# Antibody mutations against an anaerobic benzoate catabolism regulator

The target is an anaerobic benzoate catabolism transcriptional regulator from Microbacteriaceae.

Target sequence, possibly a single domain: MAKNQKTIPYEDFMRDIRQSWSEDDWNIYNAISADFQKEMNDRAELGAALQSARKAQSLTQPTLSKLADVQQAEISRIERGVGNPTATTLFRLTHALGLKLAFIPDKESERTQL

Starting antibody Fv, numbered sequentially along each chain: VH: QVQLQESGPGLVKPSETLSLTCTVSGFPVNSHALHWVRQAPGKGLEWLGVITPKGFTEYNTPFTSRLTISVDTSKNQFSLKLSSVTAADTAVYYCARAANMPFDHWGQGTLVTVSS VL: EIVLTQSPDFQSVTPKEKVTITCRASQSVDGDLHWYQQKPDQSPKLLIKHASTLESGIPSRFSGSGSGTDFTLTINSLEAEDAATYYCQQAYDYPITFGQGTKLEIK

This is the structural model for those sequences.
Amino acid sequence: MAKNQKTIPYEDFMRDIRQSWSEDDWNIYNAISADFQKEMNDRAELGAALQSARKAQSLTQPTLSKLADVQQAEISRIERGVGNPTATTLFRLTHALGLKLAFIPDKESERTQL
Amino acid sequence: QVQLQESGPGLVKPSETLSLTCTVSGFPVNSHALHWVRQAPGKGLEWLGVITPKGFTEYNTPFTSRLTISVDTSKNQFSLKLSSVTAADTAVYYCARAANMPFDHWGQGTLVTVSS
Amino acid sequence: EIVLTQSPDFQSVTPKEKVTITCRASQSVDGDLHWYQQKPDQSPKLLIKHASTLESGIPSRFSGSGSGTDFTLTINSLEAEDAATYYCQQAYDYPITFGQGTKLEIK
Repeated sequence: MAKNQKTIPYEDFMRDIRQSWSEDDWNIYNAISADFQKEMNDRAELGAALQSARKAQSLTQPTLSKLADVQQAEISRIERGVGNPTATTLFRLTHALGLKLAFIPDKESERTQL
Repeated sequence: QVQLQESGPGLVKPSETLSLTCTVSGFPVNSHALHWVRQAPGKGLEWLGVITPKGFTEYNTPFTSRLTISVDTSKNQFSLKLSSVTAADTAVYYCARAANMPFDHWGQGTLVTVSS
Repeated sequence: EIVLTQSPDFQSVTPKEKVTITCRASQSVDGDLHWYQQKPDQSPKLLIKHASTLESGIPSRFSGSGSGTDFTLTINSLEAEDAATYYCQQAYDYPITFGQGTKLEIK
């Protein structure tokens, strides 16, 4: 809590607002939270797949960076699940790995990494 | 069963080329990245270089001008050539297979002595 | 190039004791650090891959931990056949490098 300032901590402010929410407001909030989690899971799955494909070819991130003309930092972010690569980046990476991008039937958003 | 076996001359004269072959069995020579590592007597391990399934090669910095790694798929072998050797190149030479980067199988090693 | 520094260089250990060997990298190698055992007059053998994954056929008394720059190999109850030299290896970037080795002997 701010000492002598007339402010409300963010958490207390949000708690007061949320107490006035209708059922519809809570349904919208929960749907948005679920969508965010699904996106994070999808990026983690993409990152794990990239890392697995790279290591199967015994390439380091710097080596793949040179072969694909993609910055190593971007490869690192993608593999850690925090990147948002463009289609061009994905084409460069898959081409360097001898792979193709495809749309496959399956809406499952999670995959256990082995 | 996966096996790797180094072969080649145990004695090489200074200034000549050290030539070693690694014969692999239990897997195709072009299915995994393959490495050469050496160990001078009483010393630690020194990575020399790699050849990958798609033919990419990388060599340790001190060796870039004198080291060549190549593969012969018809004989299921890969080879090392190290030119202009000196006594400092005396070592046990190992070939090794990588499985997703770590080296899961190693050859027995062969001692190469560089001496007049 | 990435330098790996192991500690200790040498350790004399009583059977059944817990042994800890460390490996410090000069820069982050994420989880791309692996451990090998080399007995006298033998080739190295993979023990731990990717910092913490035990290789098939390796006894469960061996374990690994760490990420980034600081890594540890642990032998929970040392056995006589564990007398060997242990090496860490990074495969994060070329050139691939090894630590200088840690020699374990049995008292």

Every structure and outcome here is a computational prediction, and none comes from a laboratory measurement.

## Heavy-chain F56L, N100W and M101E

Heavy-chain F56L, N100W and M101E together score below the starting antibody, which remains the parent, the best design so far. The mutations remove a ring from CDR-H2 and add bulk and negative charge to CDR-H3. Neither antibody docks reliably, so contacts cannot explain the difference.

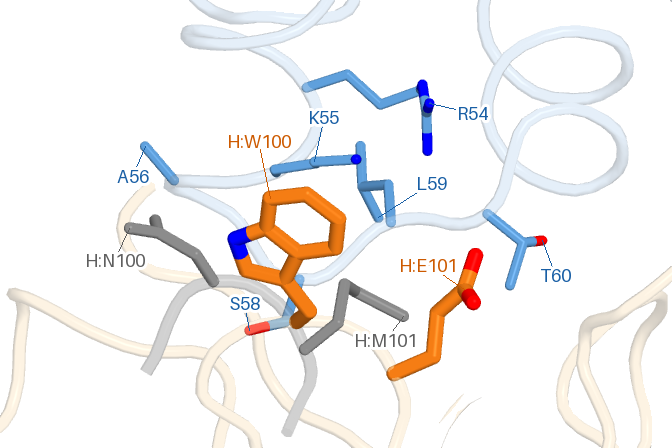
Heavy-chain M101E and N100W, with old side chains in gray, new ones in orange, and target residues including Lys55, Ser58 and Leu59 in blue. These views use one predicted model apiece and draw its polar contacts as dashes; the description keeps to bonds found in a majority of the models.

## Heavy-chain N100W and light-chain H50W

Pairing heavy-chain N100W with light-chain H50W ranks worse than the parent. Large indole rings replace polar side chains in CDR-H3 and CDR-L2, but the extra aromatic surface brings no settled binding mode.

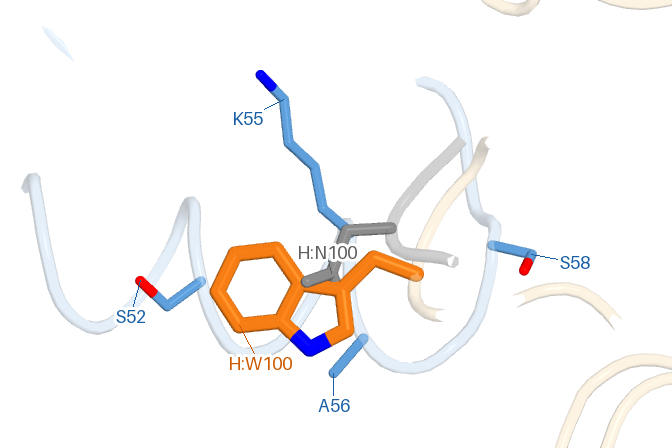
Heavy-chain N100W with target Ser52, Lys55, Ala56 and Ser58.

## Heavy-chain A33I and F56V, light-chain D93F

With heavy-chain A33I and F56V plus light-chain D93F, the design comes out behind in the prediction. CDR-H1 gains a branched side chain, CDR-H2 loses a ring, and CDR-L3 trades a charge for a ring. Placement on the target stays uncertain.

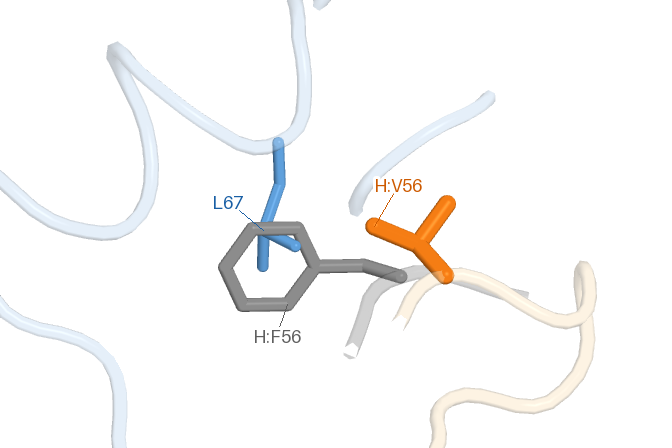
Heavy-chain F56V with target Leu67, the parent overlaid on the new pose.

## Light-chain Y92N

Light-chain Y92N scores about level with the parent and is not kept. The smaller amide in CDR-L3 grazes target Thr60 and Pro62, while the tyrosine has no dependable placement for comparison. The ring seems to contribute little in this background.

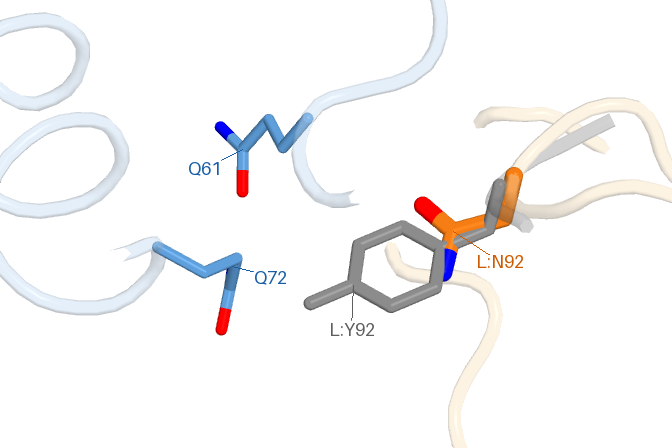
Light-chain Y92N with target Gln61 and Gln72.

## Heavy-chain A98S and N100W, light-chain D93Q

Combining heavy-chain A98S and N100W with light-chain D93Q scores below the parent. CDR-H3 gains a hydroxyl and an indole, CDR-L3 loses a charge, and the docking remains unresolved. Three designs with heavy-chain Trp100 have now fallen behind, though none tests it alone.

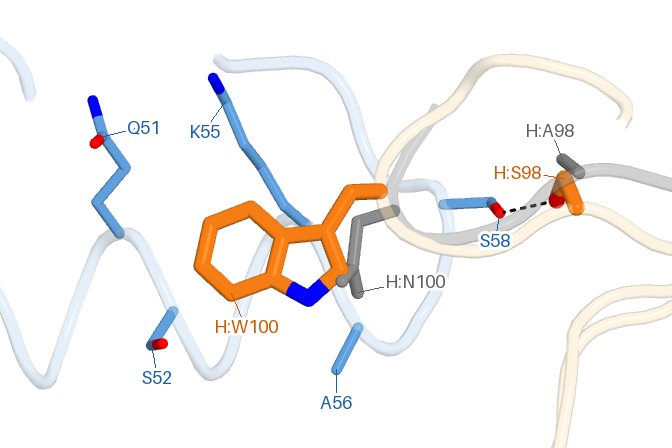
Heavy-chain N100W and A98S with target residues including Lys55, Ala56 and Ser58.

## Heavy-chain F56L and light-chain D93T

The design carrying heavy-chain F56L and light-chain D93T ranks worse than the parent. It offers no trustworthy contacts to interpret. Losing the CDR-H2 ring, the CDR-L3 carboxylate or both could be responsible.

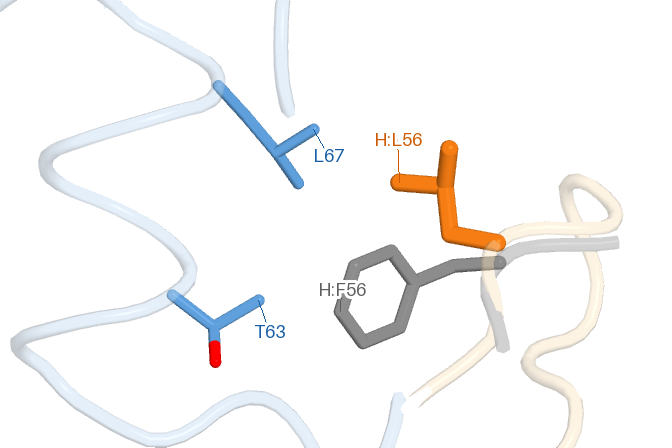
Heavy-chain F56L with target Thr63 and Leu67.

## Heavy-chain N100S

Heavy-chain N100S leaves the ranking essentially unchanged, and the parent stays. The complex is still poorly defined, but this CDR-H3 position apparently tolerates swapping one small polar side chain for another.

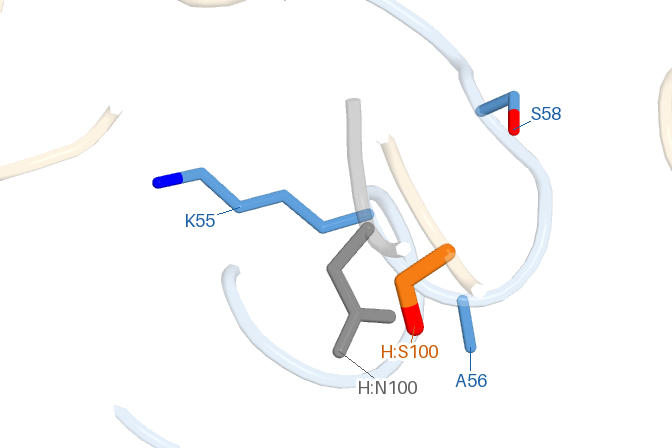
Heavy-chain N100S with target Lys55, Ala56 and Ser58.

## Heavy-chain N100R and M101W

Heavy-chain N100R and M101W put the design behind the parent in the prediction. A long cation now sits beside a rigid ring in CDR-H3. That may be too much bulk, although the models are too uncertain to show it.

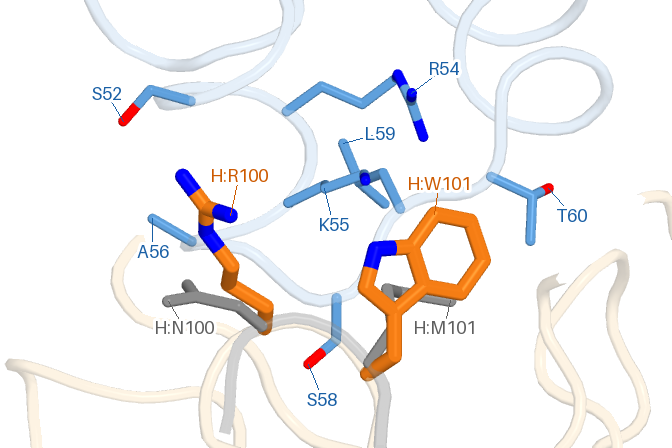
Heavy-chain M101W and N100R with target residues including Arg54, Lys55 and Ser58.

## Heavy-chain K54D and light-chain Y92L

Heavy-chain K54D with light-chain Y92L scores below the parent. One mutation reverses a charge in CDR-H2, and the other makes an aromatic CDR-L3 position aliphatic. Without a credible docking, the cause stays open.

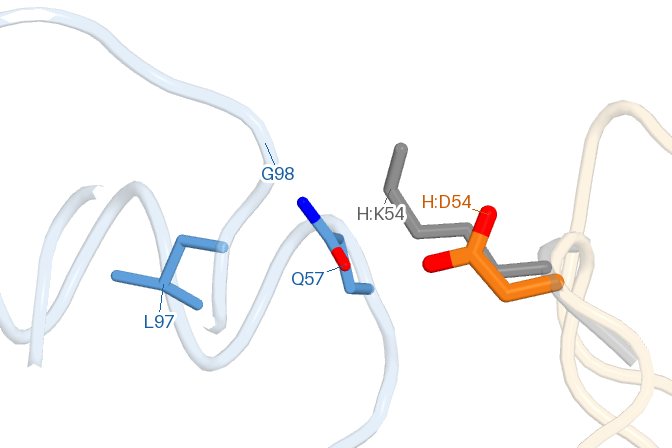
Heavy-chain K54D with target Gln57, Leu97 and Gly98.

## Heavy-chain M101A

On its own, heavy-chain M101A is predicted to destabilize the complex relative to the parent. It cuts a long, flexible CDR-H3 side chain down to a methyl group. No contacts can be assigned, but the isolated change suggests that methionine's hydrophobic reach is useful.

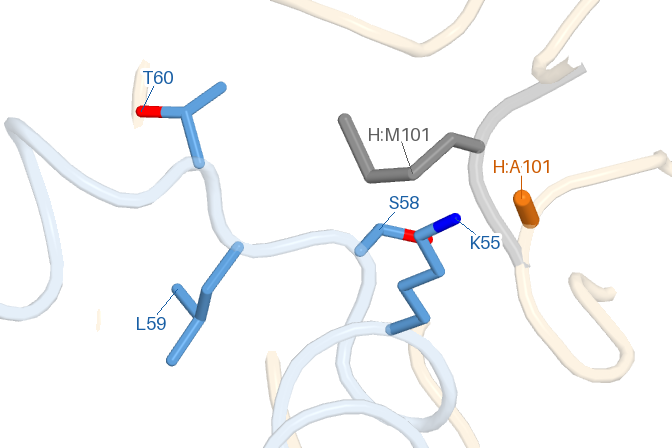
Heavy-chain M101A with target Lys55, Ser58, Leu59 and Thr60.

## Heavy-chain A33H

Heavy-chain A33H ranks worse than the parent, which is still the starting antibody. Both histidine and isoleucine at this CDR-H1 position appear in lower-ranked designs. Space may be limited there, though no reliable structure confirms it.

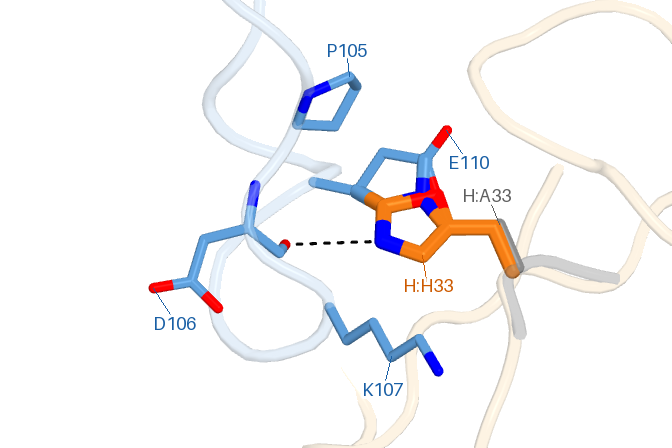
Heavy-chain A33H with target Pro105, Asp106, Lys107 and Glu110, the parent overlaid on the new pose.

## Heavy-chain P53I and light-chain Y94D

Heavy-chain P53I and light-chain Y94D score far above the parent, and both are carried forward. Where the docking was undefined, there is now a clear interface. Heavy-chain Ile53 in CDR-H2 rests against target Gln57. Light-chain Asp94 in CDR-L3 hydrogen-bonds to target Thr60 and Thr63 and also fits against Thr60.

A short carboxylate is a natural partner for threonines where a loop runs into a helix. Isoleucine offers a branched packing surface and lifts proline's constraint on the backbone. Either could drive the gain, since the two arrive together.

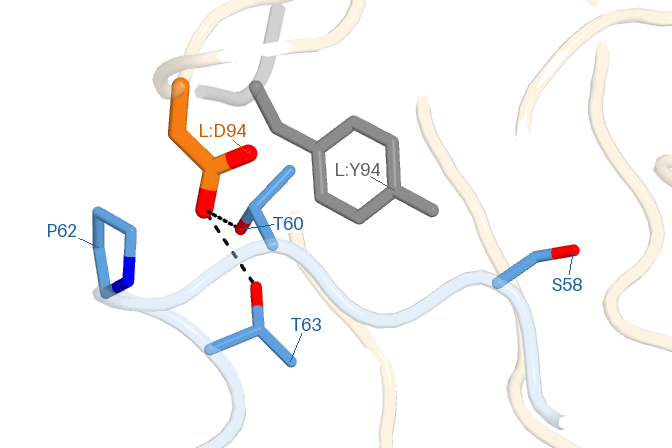
Light-chain Y94D with target Ser58, Thr60, Pro62 and Thr63.

## Heavy-chain T52M, A99S and N100D

Adding heavy-chain T52M, A99S and N100D leaves the design far behind the new parent in the prediction. In CDR-H2, Met52 keeps threonine's packing against target Leu59 and also reaches target Thr63. In CDR-H3, position 99 still only brushes target Ser58, and position 100 keeps its backbone hydrogen bond to that residue.

Such similar contacts do not explain so large a drop. A poorly accommodated charge or altered loop shape is possible, and the added contact is evidently no guarantee of improvement.

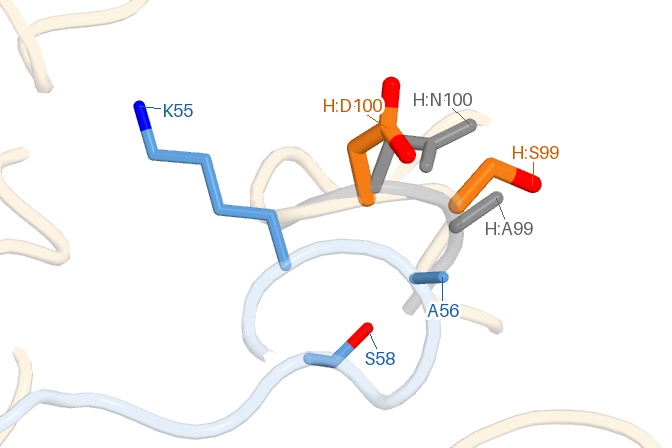
Heavy-chain N100D and A99S with target Lys55, Ala56 and Ser58.

## Light-chain G31D

Light-chain G31D is predicted to stabilize the complex, and this design becomes the parent. The CDR-L1 glycine makes no lasting contact, whereas aspartate forms a salt bridge with target Lys55. Because the mutation comes alone, the gain belongs to it, plausibly through that charge pairing.

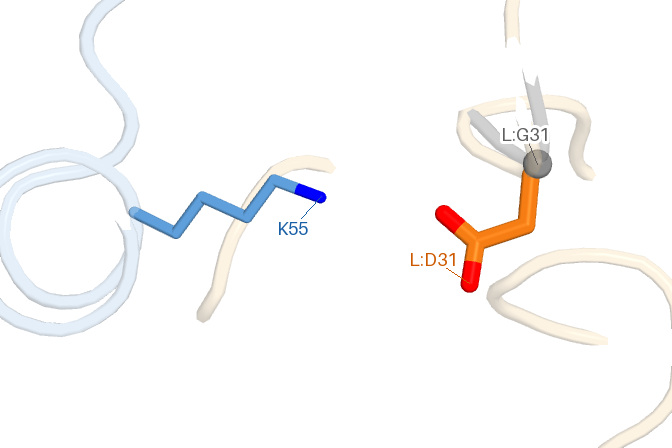
Light-chain G31D with target Lys55.

## Heavy-chain K54G, light-chain A91S and I96L

Heavy-chain K54G with light-chain A91S and I96L ranks better than the parent, and all three are kept. Heavy-chain Lys54 hydrogen-bonds to the backbone of target His95, a contact that glycine gives up. In CDR-L3, Ser91 skims target Thr60 just as alanine does, and Leu96 makes slight contact with Thr60 where isoleucine has no consistent partner.

These contacts do not clearly account for the gain. Glycine may relax CDR-H2, or the light chain may fit better around target Thr60, but no design separates the effects.

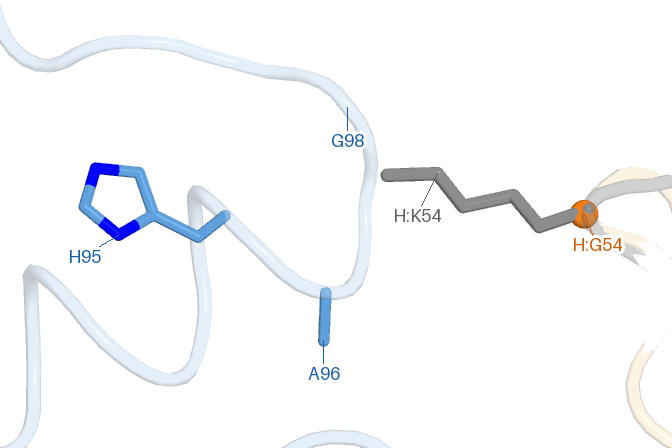
Heavy-chain K54G with target His95, Ala96 and Gly98.

## Heavy-chain M101L, light-chain D32E and D94Y

Heavy-chain M101L with light-chain D32E and D94Y scores far below the parent and is dropped. In the parent, heavy-chain Met101 lies against target Lys55, Ser58, Leu59 and Thr60, with a backbone hydrogen bond to Ser58. Light-chain Asp32 forms a salt bridge with target Lys55, and light-chain Asp94 hydrogen-bonds to target Thr60 and Thr63.

After the mutations, the antibody no longer settles into a reliable position. Restoring tyrosine is a plausible cause, but leucine's branching and glutamate's extra length could also disturb the fit.

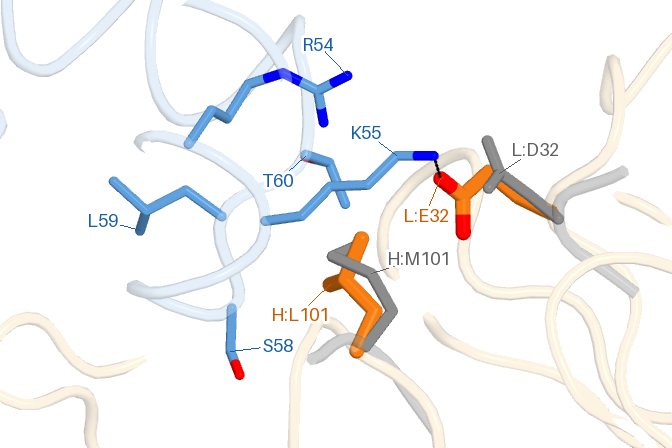
Heavy-chain M101L and light-chain D32E with target residues including Lys55, Ser58 and Thr60.

## What the target wants from a binder

The best design carries heavy-chain P53I and K54G with light-chain G31D, A91S, Y94D and I96L. It ranks far better than the start and has a confidently predicted interface.

Its sequence: VH: QVQLQESGPGLVKPSETLSLTCTVSGFPVNSHALHWVRQAPGKGLEWLGVITIGGFTEYNTPFTSRLTISVDTSKNQFSLKLSSVTAADTAVYYCARAANMPFDHWGQGTLVTVSS VL: EIVLTQSPDFQSVTPKEKVTITCRASQSVDDDLHWYQQKPDQSPKLLIKHASTLESGIPSRFSGSGSGTDFTLTINSLEAEDAATYYCQQSYDDPLTFGQGTKLEIK

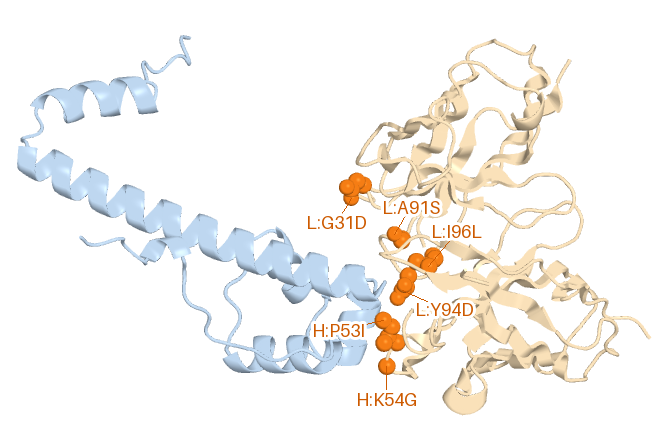
The whole final complex, with the target in pale blue, the antibody in pale orange and side chains that differ from the start as orange spheres.

The predictions favor a binder centered on the target's Ser58 to Thr60 loop and its flanking helices. In CDR-H3, that means a long, flexible hydrophobe, heavy-chain Met101, lying across the loop. Beside it belongs a small, neutral polar residue such as heavy-chain Asn100, and both make backbone hydrogen bonds to target Ser58.

CDR-H2 supplies further packing: heavy-chain Thr52 meets target Leu59, heavy-chain Ile53 meets target Gln57, and the ring of heavy-chain Phe56 covers target Thr63, Lys66 and Leu67.

Acidic side chains complete the modelled site. Heavy-chain Glu58 pairs with target Lys66, light-chain Asp32 with target Lys55, and light-chain Asp94 with target Thr60 and Thr63. Aspartate is also favored at light-chain position 31, although its salt bridge is not among the final model's main contacts.

The predictions argue most directly against alanine at heavy-chain position 101 and histidine at heavy-chain position 33. With less certainty, because the evidence comes from combined mutations, they disfavor bulk or charge at heavy-chain position 100, removing the heavy-chain Phe56 ring, and replacing light-chain Asp32, Asp93 or Asp94.